User: The target is an ATP-binding protein from Pseudomonadota, possibly just one domain of it.

Target sequence: MNIQIADITLHIDESLDAENRARIETAIRAVDGVVSVHAQTDRPHLMIVGYNPEKTSSAAILEAATAQGIHAELIGL

Starting antibody Fv, heavy chain (HC) and light chain (LC), each numbered sequentially: VH: DVHLQESGPGLVKPSQSLSLTCYVTGYSITSEFAWTWIRQFPGNKLEWMGYIIDDGITNYNPSLKNRISITRDTSKNQFFLKLNSVTAEDTASYYCAAKYYPKRPSKRYWGQGTTLTVSS VL: QIVLTQSPAIMSASPGEKVTLTCSASSTVSSSYLYWYQQKPGSSPKLWIYSASNLASGVPARFSGSGSGTSYSLTISSLEAEDGASYFCHQTNSMPPTFGGGTKLEIK

A model of the two together, with the target as the first chain:
């Protein structure tokens, strides 16, 4: 069975410095099923998350981010 | 309010590419919207195809990922759909749409749709 | 991907009747990411219900939504002639976002 990786983009309301972005990225990576987290330096409000949809969901990933005390939403969905 | 209008050729031959343009007025394409393509097949089934956002980041339906490209031209305030290697199964009405992503809840704005037929 | 199944594909009812449309998901959908759209012939879909139970702006109070998990419904408490349309459920819980096949509601 081939596993397809899904991508989502999160928009984070707050202007995070590098340390706080890393903390949010670490929290998202800790979700079982997340395979990648990418934040572009010139787009500090965006994170692109790749994940295995058989293990987790975009909703769970959003919760992992917001549980860190920030406000965020899923783009385009 | 944002206004969206699709434009395309109406008819495309199998194995070619379809290309559609979405004309955007009321807001700049660089605004914080997900600039989206959705199609509706004969029989009314809807399929989300993908989007592009203000910095060119895209997200595509995995079922289309090998064939789809969504791009934009900020100087013309337009975004585009290209779908390669089309078959009759790609015959549908194609909508461009937009959803403002910094606000919840946010409604999706839709164009009027344009029908595209894939036929010899 | 999450498959949304709506049955029946076509439903007929008379003004004043209570109508319930159903949406079944192939796996769990959080109610926060479950939507309903209304579409009339010749028009694009319009957001009707969001987060399973919240009416979009301008939607008459006779409409309601309910459900959780894999089972959701849209109810019209007393059907009006203007309610004839196709209704689609939609989920954004998991990529890709998907729509149900729709139920066409015809007014007798």
């Amino acid at each position: 069975m081939n596993i397809q990786i899904a991508d989502i983009t999160l928009h984070i309301d707050e202007s995070l410095d590098a340390e706080n972005r890393a903390r949010i990225e670490t929290a998202i990576r800790a979700v079982d099923g997340v395979v990648s987290v990418h934040a572009q330096t010139d787009r500090p409000h965006l994170m692109i998350v790749g994940y295995n949809p058989e293990k987790t969901s975009s909703a769970a990933i959003l919760e992992a981010a917001t549980a860190q005390g920030i406000h965020a939403e899923l783009i385009g969905l | 309010d944002v206004h969206l209008q699709e434009s395309g050729p109406g008819l495309v031959k199998p194995s070619q590419s379809l290309s559609l343009t979405c004309y955007v007025t009321g807001y700049s394409i660089t605004s914080e919207f997900a600039w989206t393509w959705i199609r509706q097949f004969p029989g009314n089934k809807l399929e989300w195809m993908g989007y592009i956002i203000d910095d060119g980041i895209t997200n595509y339906n995995p079922s289309l990922k090998n064939r789809i490209s969504i791009t934009r031209d900020t100087s013309k305030n337009q975004f585009f759909l290209k779908l390669n290697s089309v078959t009759a199964e790609d015959t549908a009405s194609y909508y461009c749409a937009a959803k403002y992503y910094p606000k919840r809840p946010s409604k999706r704005y839709w164009g009027q749709g344009t029908t595209l037929t894939v036929s010899s | 991907q999450i498959v949304l199944t709506q049955s029946p594909a076509i439903m007929s009812a008379s003004p004043g009747e209570k109508v319930t449309l159903t949406c079944s998901a192939s796996s769990t959908v959080s109610s926060s990411y479950l939507y309903w759209y209304q579409q009339k012939p010749g028009s694009s879909p319009k957001l009707w219900i969001y987060s399973a139970s919240n009416l979009a702006s301008g939607v008459p109070a006779r409409f309601s939504g309910s459900g959780s998990g894999t089972s959701y419904s849209l109810t019209i408490s007393s059907l009006e002639a203007e309610d004839g349309a196709s209704y689609f459920c939609h989920q954004t819980n998991s990529m890709p976002p998907t729509f149900g096949g729709g139920t066409k509601l015809e007014i007798k």

All structures and binding changes here are computed predictions, not laboratory measurements.

What does HC I57Q + LC T92K + LC M95P do?

Model: This candidate is predicted to be deleterious. In the starting design, HC I57 in CDR-H2 rests on target I48, while LC T92 and M95 in CDR-L3 touch target L77 and I8. The candidate has no reliable pose, so the cause is unclear.

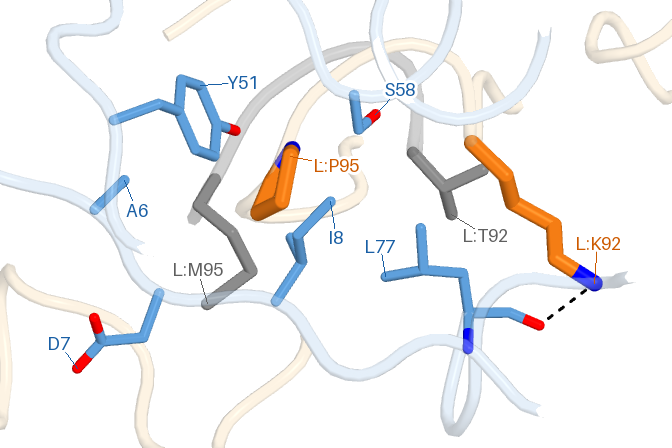
LC M95P and T92K near target I8 and L77, with old side chains gray, new ones orange and target residues blue. Here and below, any dashes link polar atoms that lie close in one sampled model; the text follows the consensus of the predictions, so the two can differ.

User: And HC N59Y + HC R104Q?

Model: The pair is predicted to be deleterious. In CDR-H2, position 59 trades a hydrogen bond to the target D7 backbone for packing on D7 and I8. In CDR-H3, neutral glutamine loses arginine's salt bridges to target D13 and E73. Either change could be responsible.

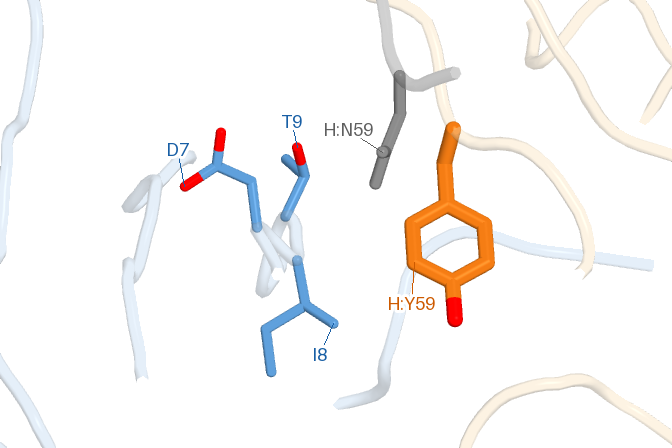
HC N59Y beside target D7, I8 and T9.

User: What about HC I53V + HC I57M + LC Y33R?

Model: The prediction is strongly deleterious. The original residues pack on target I75, I48 and L62 respectively, with LC Y33 reaching from CDR-L1. Disturbing these hydrophobic contacts may be costly, but no trustworthy pose emerges to show how.

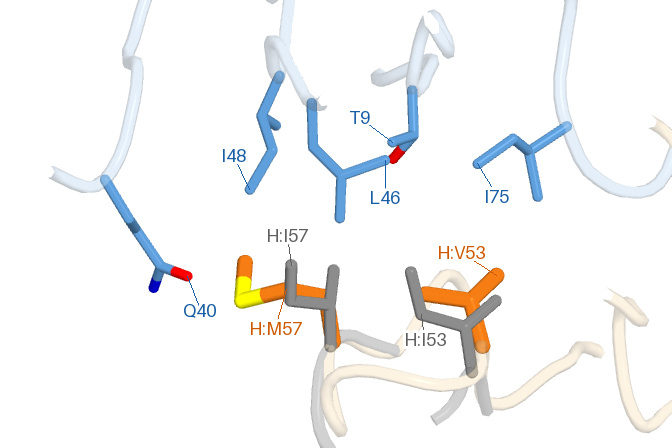
HC I57M and I53V, overlaid on the earlier pose, near target I48 and I75.

User: How does HC I57Y + HC K99L + HC R104N fare?

Model: It is predicted to be neutral, so the starting design remains the incumbent. HC Y57 keeps the contact with target I48 and adds a hydrogen bond to D7. HC L99 in CDR-H3 still touches target L77 but cannot hydrogen-bond to its backbone as lysine does, and HC N104 drops the salt bridges. Gains and losses may cancel.

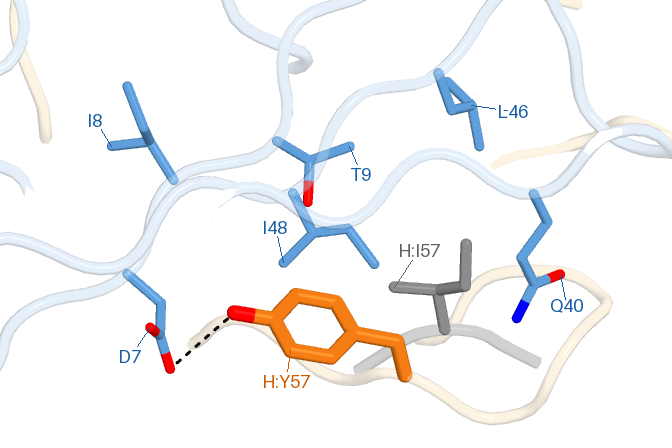
HC I57Y near target D7 and I48.

User: And LC M95P alone?

Model: It is predicted to be deleterious. Proline keeps methionine's contact with target I8 and adds S58 and L77, so the contacts do not explain the result. Its rigid backbone may suit this loop poorly.

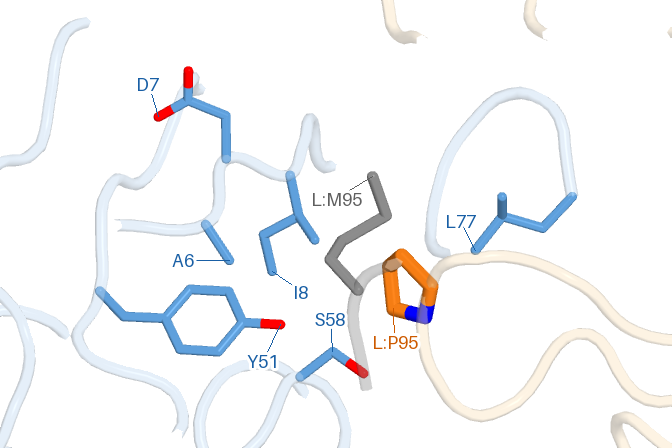
LC M95P among target I8, S58 and L77.

User: What about HC I57N + LC Y33V + LC M95P?

Model: A deleterious effect is predicted, with no dependable pose. The replacements alter the residues touching target I48, L62 and I8. Since the proline is unfavorable alone, the other two cannot be judged.

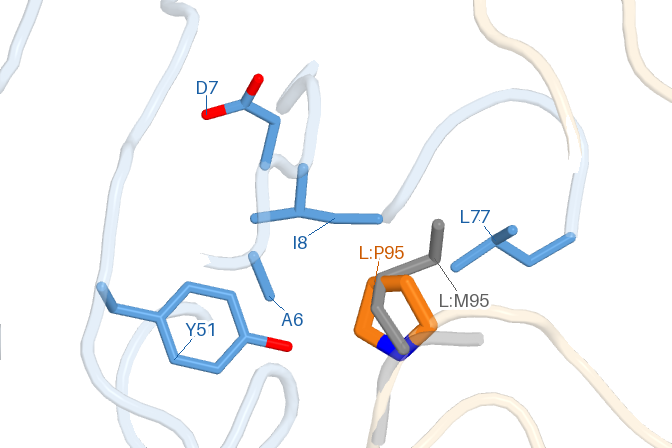
LC M95P near target I8, Y51 and L77.

User: What does HC R104P do?

Model: It is predicted to be neutral and is not kept. Proline only grazes target D13 and E73, while HC framework residues I38 and W110 gain contact with target L77. The salt bridges appear dispensable here, perhaps because that packing compensates.

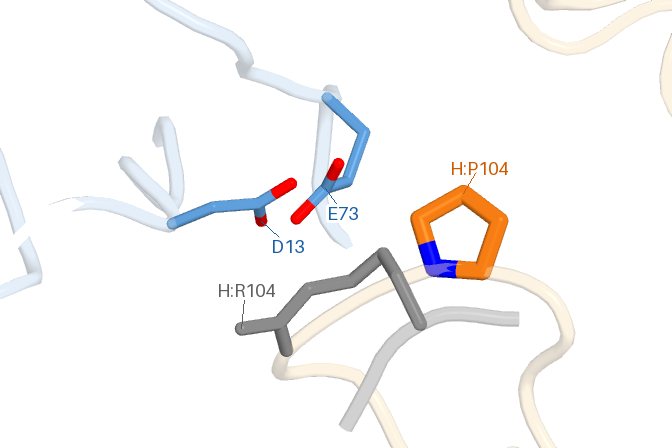
HC R104P near target D13 and E73, with the old binder overlaid on the new pose.

User: And LC T92S + LC N93Y?

Model: This pair is predicted to be beneficial and becomes the incumbent. LC N93 in CDR-L3 scarcely reaches the target, whereas tyrosine lies against helix residues A59, L62 and E63 and hydrogen-bonds to E63. LC S92 loosens its contact with target L77. The tyrosine's ring and hydroxyl plausibly supply the gain, though it is not tested alone.

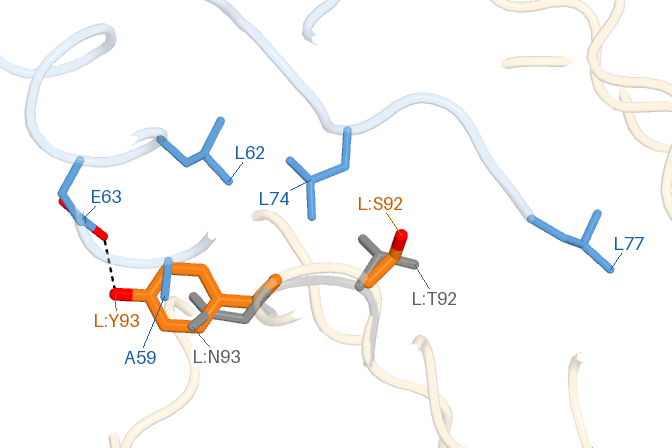
LC N93Y and T92S near target A59, L62, E63 and L77, with the old binder overlaid on the new pose.

User: What about LC P97I?

Model: It is predicted to be beneficial, and the incumbent now includes it. This CDR-L3 proline only brushes target L77, but isoleucine packs against both G76 and L77. The branched hydrophobic side chain probably fills space around the end of the target chain.

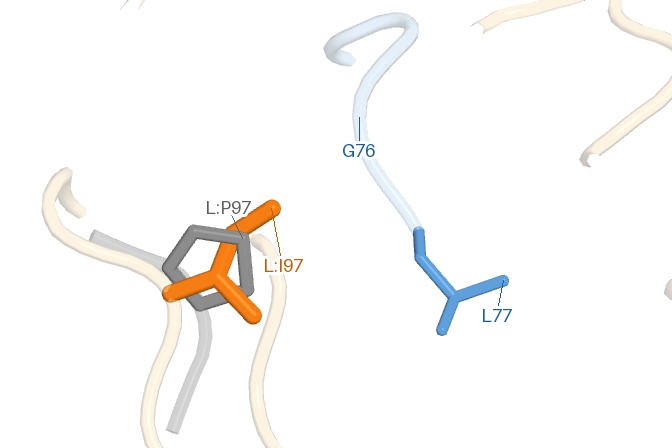
LC P97I beside target G76 and L77.

User: How about HC E32D + LC Y35R?

Model: The predicted effect is neutral, leaving the incumbent unchanged. These CDR-H1 and CDR-L1 positions go from marginal contact to salt bridges with target R43 and E73 respectively. The cost of pulling charges out of water may offset the attraction.

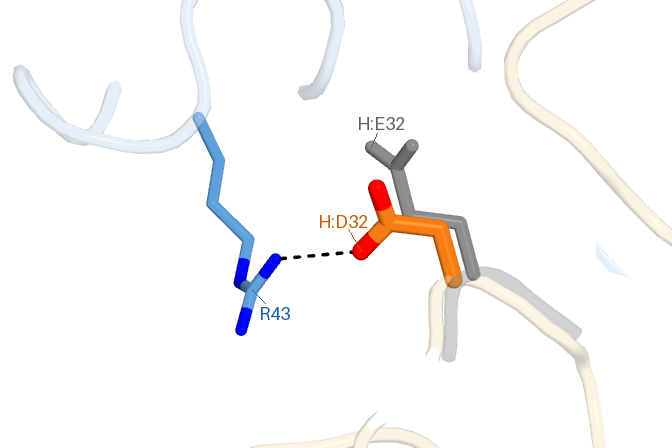
HC E32D beside target R43.

User: And HC N59R + HC R104Y?

Model: Together they are predicted to be strongly deleterious. HC R59 keeps the bond to the target D7 backbone and adds packing on D7 and I8. HC Y104 gives up the salt bridges and a hydrogen bond to target H11. Position 104 tolerates proline in an earlier background, so those losses may not be the whole explanation.

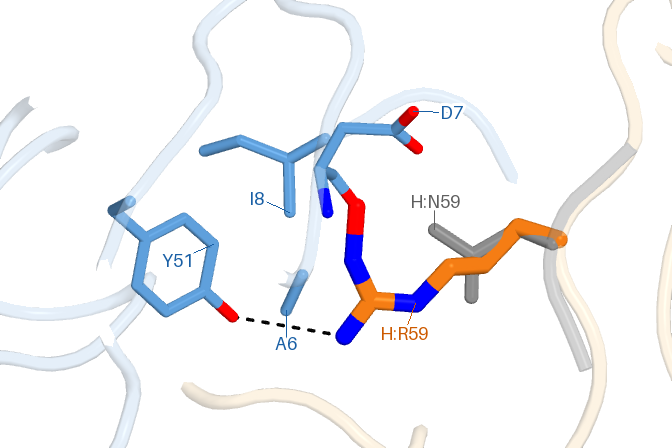
HC N59R near target D7 and I8.

User: What does HC Y101P + HC P102G + LC S94A do?

Model: This candidate is predicted to be neutral and is set aside. In CDR-H3, position 101 keeps target H11 but loses L46 and I75, which HC E32 and A34 pick up, possibly in compensation. HC 102 and LC 94 make little contact before or after.

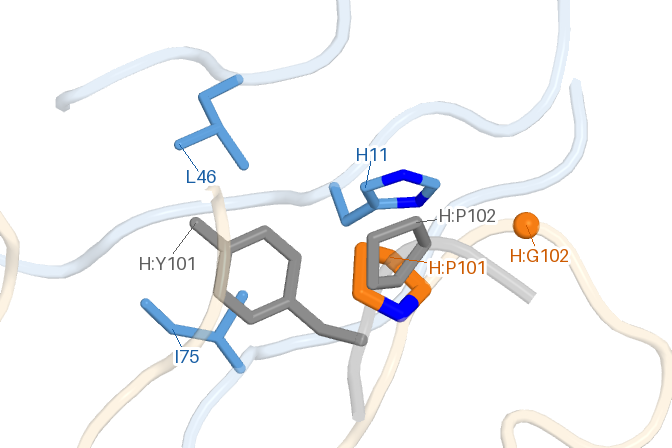
HC Y101P and P102G near target H11, L46 and I75.

User: What about HC D54W + HC D55Y + LC M95S?

Model: The combination is predicted to be beneficial and takes over as incumbent. The CDR-H2 aspartates give up a salt bridge to target R43 and a hydrogen bond to Q40. Both new rings cover target L46, and HC Y55 also lies against R43 and hydrogen-bonds to the D42 backbone. LC S95 sheds methionine's packing but retains a backbone bond to target S58. Burying L46 may drive the gain, though no replacement is isolated.

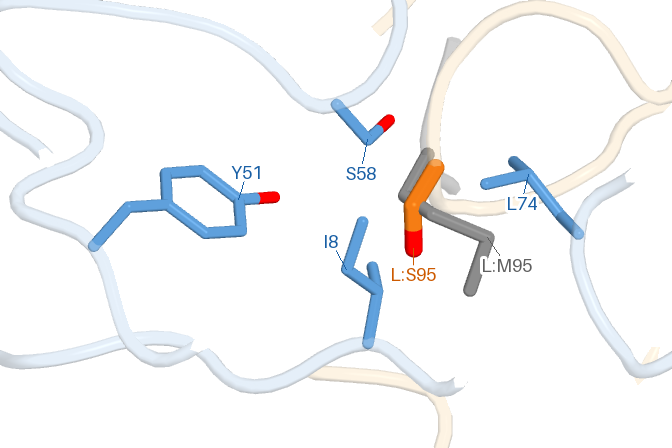
LC M95S near target I8, S58 and L74.

User: And HC Y51L + HC R104N + LC Y33V?

Model: A strongly deleterious result is predicted. In CDR-H2, leucine preserves packing on target I75 and G76 but lacks tyrosine's hydrogen bond to T9. HC N104 loses the salt bridges. LC V33 loses target L62, E73 and a bond to the A72 backbone, presumably being too short. The blame cannot be divided.

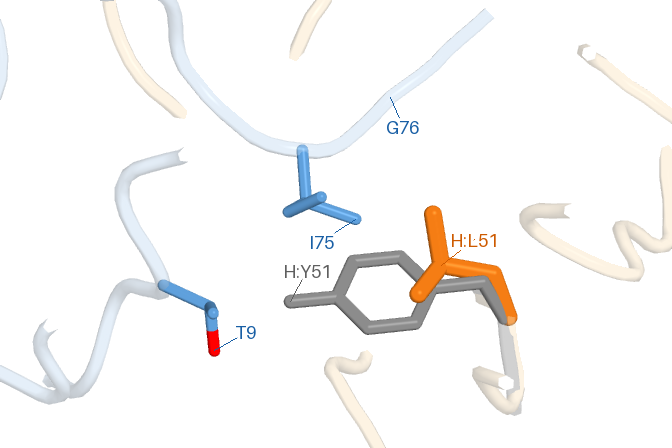
HC Y51L near target T9, I75 and G76.

User: How does HC Y55F + HC K99I + LC Y33I fare?

Model: It is predicted to be strongly deleterious. The replacements remove the groups that bond to the target D42 backbone, E73 side chain and A72 backbone respectively. That may matter, but the pose is too uncertain to tell.

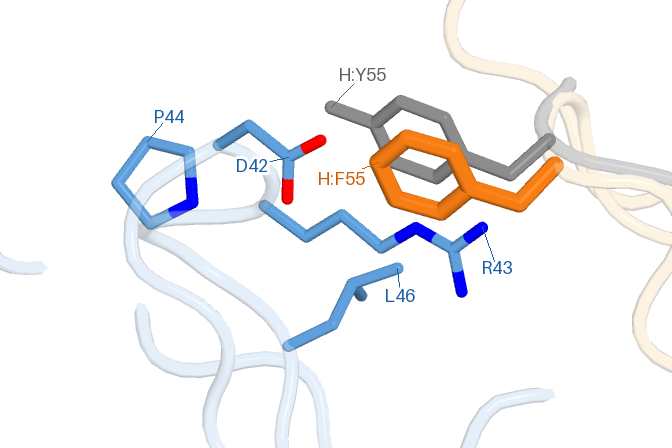
HC Y55F, overlaid on the earlier pose, near target D42, R43 and L46.

User: What about HC N59I + LC Y33W + LC S92V?

Model: The prediction is deleterious. HC I59 packs on target D7 and I8 but loses the D7 backbone bond. LC W33 still covers target L62 and E73 without bonding to A72, and LC 92 stays in light contact. Packing may be a poor substitute for those hydrogen bonds.

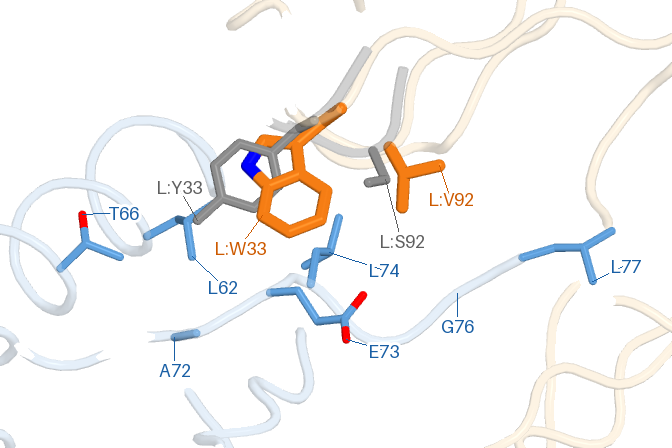
LC Y33W and S92V near target L62, A72, E73 and L77.

User: And LC S92T + LC S94W + LC S95Y?

Model: This candidate is predicted to be beneficial and becomes the incumbent. Where serine hardly touches, LC W94 packs on target S57 and A59. LC Y95 adds packing on target I8 and keeps the backbone bond to S58. Restoring threonine at LC 92 changes little, so the larger rings are the likely contributors.

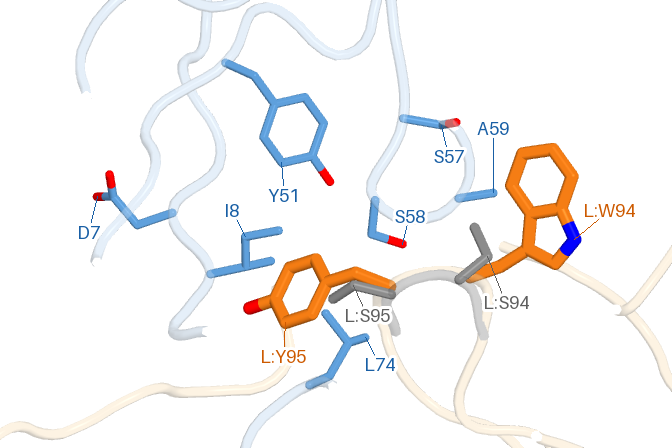
LC S95Y and S94W near target I8, S57, S58 and A59.

User: Which design is best overall?

Model: That last candidate, predicted to be far better than the start, with a confidently modelled interface. It carries HC D54W + HC D55Y + LC N93Y + LC S94W + LC M95Y + LC P97I.

Final sequence: VH: DVHLQESGPGLVKPSQSLSLTCYVTGYSITSEFAWTWIRQFPGNKLEWMGYIIWYGITNYNPSLKNRISITRDTSKNQFFLKLNSVTAEDTASYYCAAKYYPKRPSKRYWGQGTTLTVSS VL: QIVLTQSPAIMSASPGEKVTLTCSASSTVSSSYLYWYQQKPGSSPKLWIYSASNLASGVPARFSGSGSGTSYSLTISSLEAEDGASYFCHQTYWYPITFGGGTKLEIK

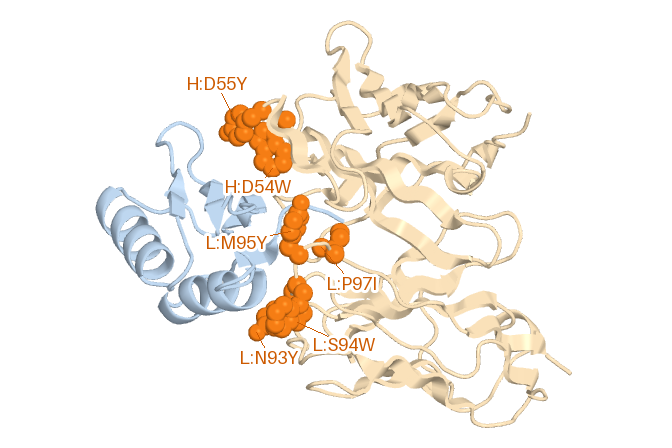
The final complex, with the target pale blue, the binder pale orange and changed side chains as orange spheres.

User: What does this target want from a binder?

Model: The predictions favor hydrophobic enclosure of target I75, G76 and L77, involving HC Y51 and Y101, the HC framework and isoleucine at LC 97. They favor aromatics at HC 54 and 55 over target L46, and at LC 93 to 95 against target I8 and the surface from S57 to E63, although these gains come in groups.

They also favor keeping LC Y33 and HC N59, which hydrogen-bond to the target backbone. Every candidate changing either fares worse, though always alongside other replacements. HC K99 and R104 pair with target acidic residues, but each is replaced in a neutral candidate, and extra salt bridges bring no predicted gain. Proline at LC 95 is best avoided.